Q: What are the two sequences?

A: The target is a YdhG-like domain-containing protein from Aliicoccus persicus: MDINEYLDGYSETQQAFVQEIFDWISEKYPQLKQEVKWNQPMYTHEGTYIIAFSLSKAHMSVSPEFKGMDVFKDKIEAAGYTHSKMLFRIKYTDKVDYDLLSEMIEFNIEDKAGYTKFWRG

The starting binder is a nanobody, numbered sequentially along its chain: QVQLVESGGGLVQAGDSLRLACAASGITFSKYAMGWFRQAPGKEREYIARIFLLVDVGYYADSVKGRYTISRDNAKNTAYLQMNSLKPEDTANYYCAAARSILGLRNPSGPDYWGQGTQVTVSS

Folding the sequences together gives this model.
């Protein structure tokens, strides 16, 4: 399943919201591979997980792994996003904090440099 | 208009500590990752340390890991490099650098702005 097939199951508003974010990631980080795994769109780098997304009716969930959640917890809260241990939520009506997304992505790229497993061990 | 001004360099003995400061003006400091590079006589400029713009996480070259600590104070528009256990091979001109992302601080071609440098000389 590619990204377009994944998005076809969602409303036009959800598709536009998510497509803008994904286009931005792909343009800014051409070294990342866009994939759909376990019914979740994600970005990987040299075979390792960087960041993933899932859509629900009211929000997009963002999953930068546990270490990403831990390091960025205070910035996630300051951006006004609700979160659990493993993900945070951007409502389709929220402002997207692209500086936060950039730093999460770049943190995982640097912290996992030379990493050989898909998940952090 | 953009200026990065290093200070705190000087002549010290092996084993001593120094703290370098980099005062920034003309940029929105909180929008930049900050880094330090150094250049010894006859050598190319090399990466030393980098710090993220939003979180207090520093990355270091292997040659200084465990001895140097990068930090930043966004209220003062200043980045710092604490250098401990200095060795004669640490003798170099030290440069502050700024880039829009941590990835732009991996090597000397990436920074958007550079300071003028401050000399650190470590005698044996």
């Amino acid at each position: 399943m590619d990204i377009n097939e994944y998005l076809d199951g969602y409303s036009e508003t959800q598709q536009a919201f998510v497509q803008e974010i994904f286009d931005w990631i792909s343009e800014k980080y051409p070294q990342l591979k866009q994939e759909v795994k376990w019914n979740q769109p994600m970005y990987t780098h040299e075979g390792t997980y960087i960041i993933a997304f899932s859509l629900s009716k009211a929000h997009m969930s963002v999953s930068p792994e546990f270490k990403g959640m831990d390091v960025f917890k205070d910035k996630i809260e300051a951006a006004g996003y609700t979160h659990s241990k493993m993900l945070f939520r951007i409502k389709y009506t929220d402002k997207v904090d692209y500086d936060l997304l950039s730093e999460m992505i770049e943190f995982n790229i640097e912290d996992k440099a030379g990493y050989t497993k898909f998940w952090r061990g | 208009q953009v200026q990065l001004v290093e200070s705190g360099g000087g002549l010290v003995q092996a084993g001593d500590s120094l703290r370098l400061a980099c005062a920034a003006s003309g940029i929105t400091f909180s929008k930049y990752a900050m880094g330090w590079f150094r250049q010894a006589p006859g050598k190319e400029r090399e990466y030393i340390a980098r710090i993220f713009l939003l979180v207090d996480v520093g990355y270091y070259a292997d040659s200084v890991k465990g001895r140097y600590t990068i930090s930043r104070d966004n209220a003062k528009n200043t980045a710092y490099l604490q250098m401990n256990s200095l060795k004669p091979e640490d003798t170099a001109n030290y440069y502050c650098a700024a880039a829009r992302s941590i990835l732009g601080l991996r090597n000397p071609s990436g920074p958007d702005y550079w300071g003028q440098g401050t000399q650190v000389t470590v005698s044996s």

Q: Where do they meet?

A: On a mostly helical target surface, where acidic D99, E103, E106, E110 and D111 accompany hydrophobic V71, F72 and F107. The binder engages it mainly through CDR2, with help from CDR1 and CDR3. All structures and binding changes here come from a prediction model, not from measurement.

Q: What does K31P do in CDR1?

A: Predicted binding is essentially unchanged. Lysine forms a salt bridge with target D99, which proline only grazes, and two CDR2 contacts also fade. That exchange seems to cost little, but the starting design remains the template.

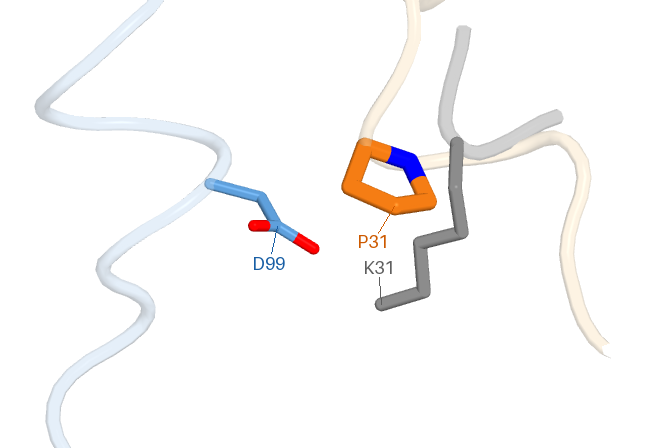
K31P near target D99, with the old side chain gray, the new one orange and target residues blue. Throughout, dashed lines are the polar contacts of just the one model drawn; the discussion ignores those that don't recur across predictions.

Q: And K31E/V57N/I102F?

A: A large predicted loss, and the model cannot place the mutant reliably. Glutamate could repel target D99, asparagine replaces CDR2's hydrophobic contact with target F107, and phenylalanine adds bulk where CDR3 brushes target E106 and E110. Any of these could be responsible.

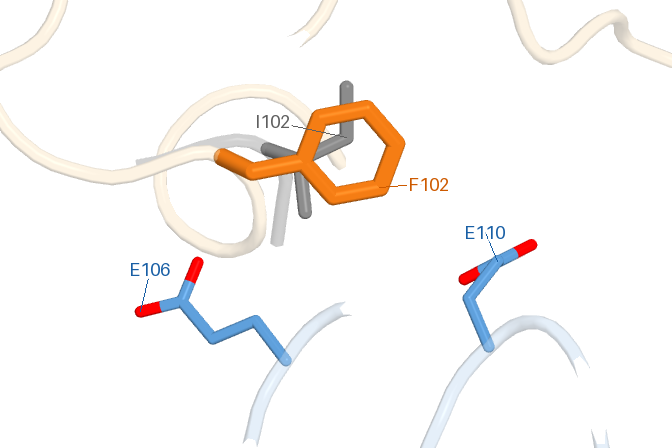
I102F with target E106 and E110.

Q: What about F52R/L53G/I102V?

A: Predicted binding is much weaker, with no dependable pose. In the template's CDR2, F52 lies against target E103, E106 and F107, while L53 touches target E103 and hydrogen-bonds to it through the backbone. Losing both hydrophobic side chains may unsettle the loop, though the three mutations cannot be separated.

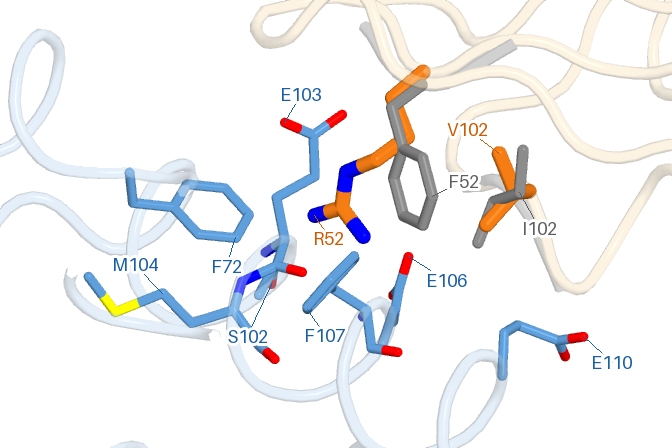
F52R and I102V laid onto the template's pose, near target E103, E106, F107 and E110.

Q: How does F52P fare alone?

A: It is far less likely to bind, by the model, which finds no convincing placement. Proline probably cannot reach target F107 as phenylalanine does, and its constrained backbone may distort CDR2.

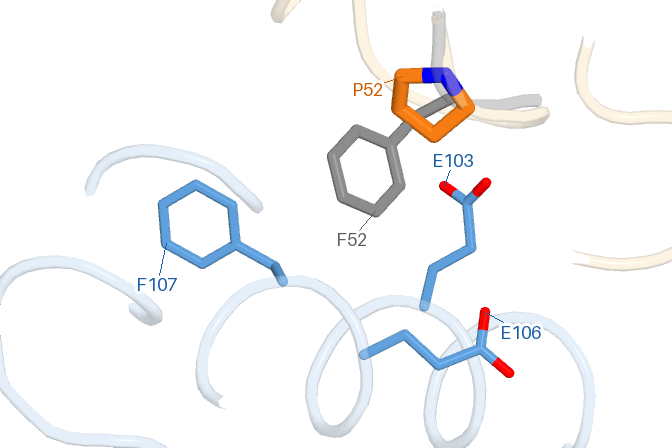
F52P with target E103, E106 and F107.

Q: What happens with L53A?

A: Predicted binding is improved, and this mutant becomes the template. Alanine gives up leucine's side-chain contact with target E103 but keeps the backbone hydrogen bond. Binder R100 gains a salt bridge with target D99, while binder Y59 loses its hydrogen bond to the backbone of target D111. Perhaps the smaller residue lets the loops settle better.

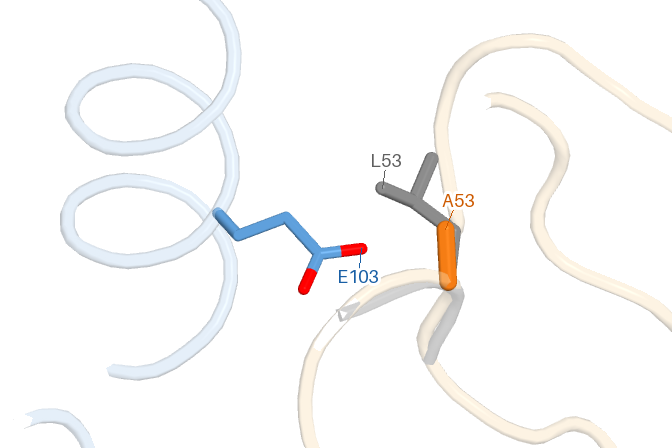
L53A with target E103.

Q: What comes of V57Y/Y59F/R106F?

A: There is no appreciable predicted change, so the template stays. In CDR2, Y57 adds target V71 to its contact with F107, F59 spreads from target E110 to F107 and D111, and V55 gains a backbone hydrogen bond to target E103. In CDR3, the salt bridges from binder R106 to target E110 and from binder R100 to target D99 disappear. The gains and losses may cancel.

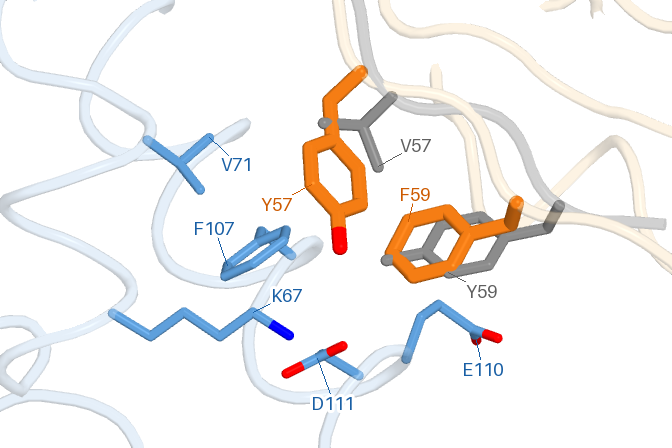
V57Y and Y59F near target V71, F107, E110 and D111.

Q: And L103E, in CDR3?

A: A predicted loss. Leucine nestles against target Y29, E106, I109 and E110, whereas glutamate puts a negative charge near target E110. Repulsion and lost packing probably both matter. Binder L54 and R100 also lose touch with target D99, and binder S101 loses its hydrogen bond to target E106.

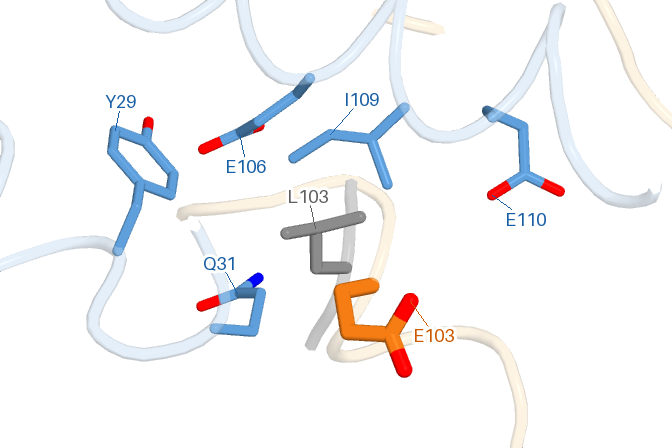
L103E among target Y29, E106, I109 and E110.

Q: What does V55F do?

A: Predicted binding is sharply reduced, and the pose becomes uncertain. This CDR2 valine rests on target V71 and F72. Phenylalanine is also hydrophobic, so the likely problem is too little room for its ring.

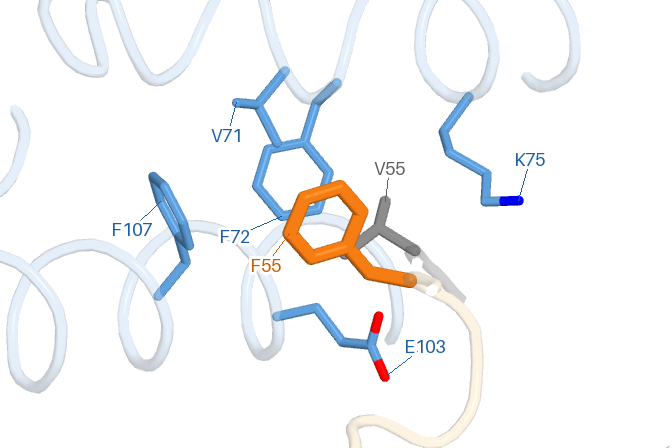
V55F near target V71, F72 and F107.

Q: How about L103T?

A: Predicted binding is weaker. Threonine keeps only a glancing contact with target E110. Binder R100 loses its salt bridge, and binder I102 its backbone hydrogen bond to target E106. Since threonine is uncharged, this suggests the position needs hydrophobic bulk as well as freedom from repulsion.

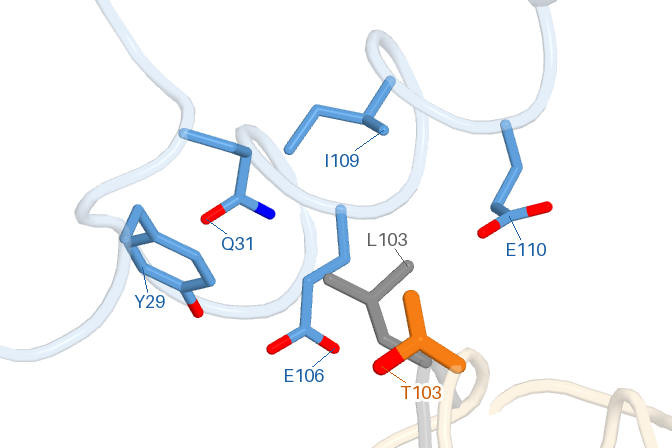
L103T among target Y29, E106, I109 and E110.

Q: And A53N?

A: A large predicted loss, with no trustworthy pose. Alanine bonds to target E103 through its backbone. Size alone is an unlikely explanation, because leucine is tolerated here; asparagine's polar amide may instead disturb the loop's shape or hydrogen bonding.

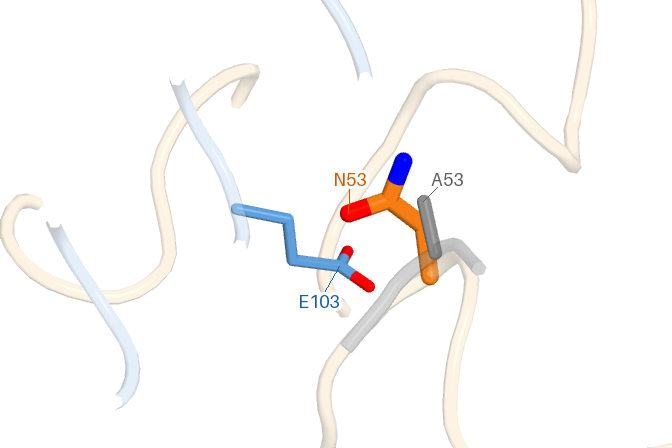
A53N with target E103.

Q: What is the result of L103F?

A: A predicted gain, making L53A/L103F the template. Phenylalanine meets the same target residues as leucine: Y29, E106, I109 and E110. Its broader ring plausibly covers that patch more fully, consistent with the losses for polar glutamate and threonine.

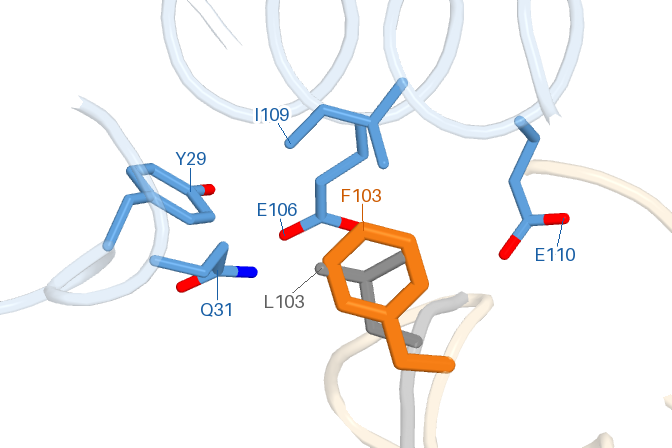
L103F among target Y29, E106, I109 and E110.

Q: What about L54Y, in CDR2?

A: Predicted binding is far weaker. Leucine contacts target D99 and E103, with a backbone hydrogen bond to the latter. Tyrosine keeps these, adds contacts with target K75 and L100, and hydrogen-bonds to target D99 and, through its backbone, K75. The contacts do not explain the loss, and having more of them is no guarantee of a better design.

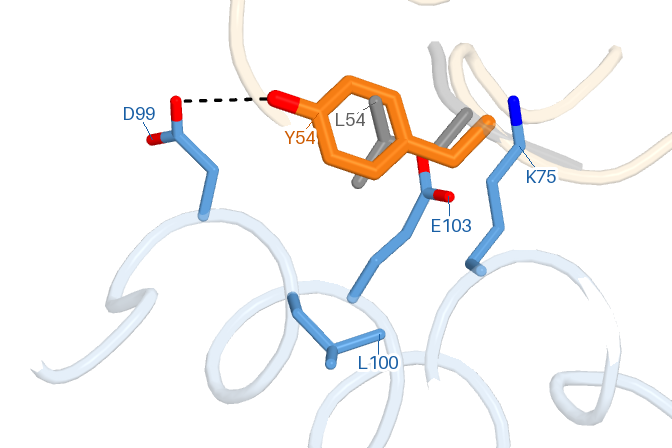
L54Y with target K75, D99, L100 and E103.

Q: How does Y59L/I102V/F103L fare?

A: It is less likely to bind, by the model. Binder L59 still meets target E110, and V55 gains a backbone hydrogen bond to target E103. However, binder V102 loses isoleucine's packing and backbone hydrogen bond with target E106. Returning to leucine at binder position 103 preserves its partners but undoes a favorable mutation, which may account for some of the loss.

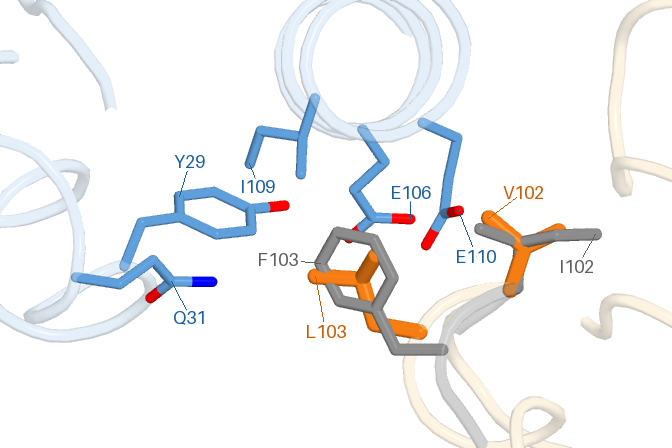
I102V and F103L near target Y29, E106, I109 and E110.

Q: And R50G?

A: Predicted binding is greatly reduced. Glycine removes CDR2's salt bridge with target E110, and binder S101 loses its hydrogen bond to target E106. Arginine likely both complements the acidic surface and supports the neighboring loop.

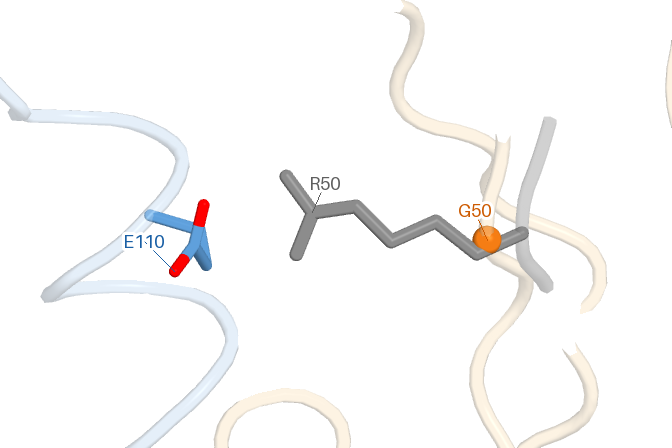
R50G with target E110.

Q: What happens with F52L/I102T/R106W?

A: A large predicted loss, and the model settles on no reliable complex. The mutations shrink the side chain facing target F107, put a polar residue where isoleucine rests on target E106, and remove a salt bridge to target E110. Their individual effects are unresolved.

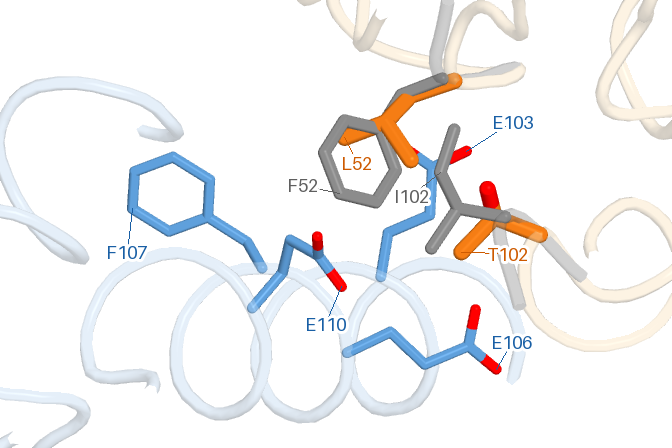
F52L and I102T near target E103, E106, F107 and E110.

Q: And F52L/Y59F/R100Q?

A: Predicted binding is stronger, and the mutant becomes the template. Binder L52 keeps target E103 and F107 but lets go of E106, while binder F59 extends from target E110 to F107 and D111. At binder position 100, neither arginine nor glutamine holds a consistent contact in this background. No single mutation can take the credit, but leucine evidently can serve at 52, pointing to I102T, R106W or the combination as the previous mutant's problem.

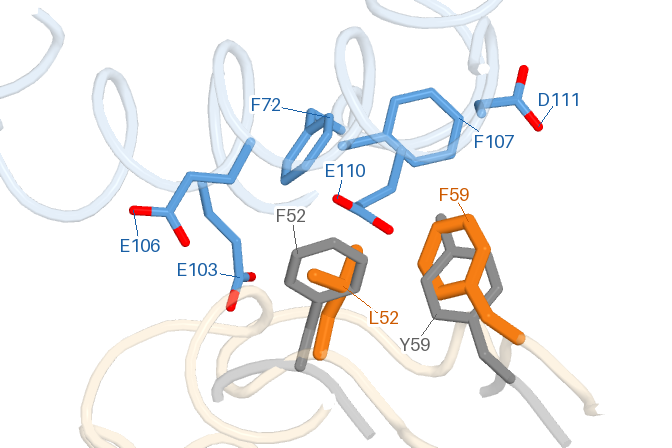
F52L and Y59F near target E103, E106, F107, E110 and D111.

Q: Which design is best overall?

A: This last one, F52L/L53A/Y59F/R100Q/L103F, has a confidently modelled interface and much stronger predicted binding than the start: QVQLVESGGGLVQAGDSLRLACAASGITFSKYAMGWFRQAPGKEREYIARILALVDVGFYADSVKGRYTISRDNAKNTAYLQMNSLKPEDTANYYCAAAQSIFGLRNPSGPDYWGQGTQVTVSS

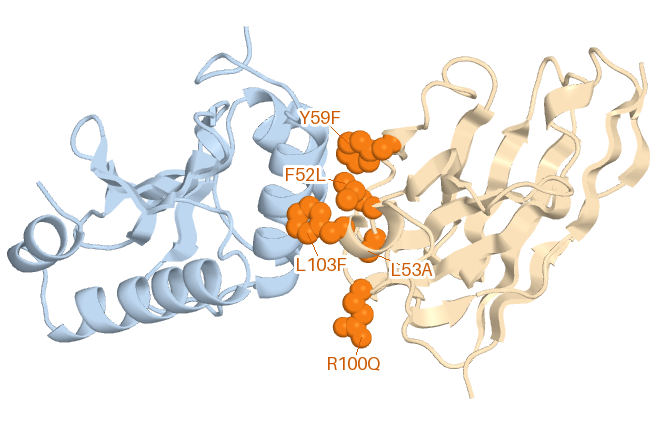
The final complex, with the target pale blue, the binder pale orange and side chains that differ from the start as orange spheres.

Q: What does this target want from a binder?

A: The predictions favor well-fitted hydrophobic side chains, supported by hydrogen bonds and positive charge facing the target's acids. In CDR2, that means R50 against target E110, leucine or phenylalanine at 52 against target F107, and compact V55 on target V71 and F72. Alanine at 53 and leucine at 54 suit a stretch whose backbone bonds to target E103. V57 and F59 complete the cover over target F107.

In CDR3, the model prefers phenylalanine at 103, against target Y29 and I109, and the best design keeps S101 and I102 bonded to target E106. The salt bridges from binder K31 and R106 remain, though each can be lost in some mutants with little predicted cost.

The predictions disfavor glycine at binder position 50, proline at 52, asparagine at 53, the aromatic replacements tried at 54 and 55, and acidic or small polar residues at 103.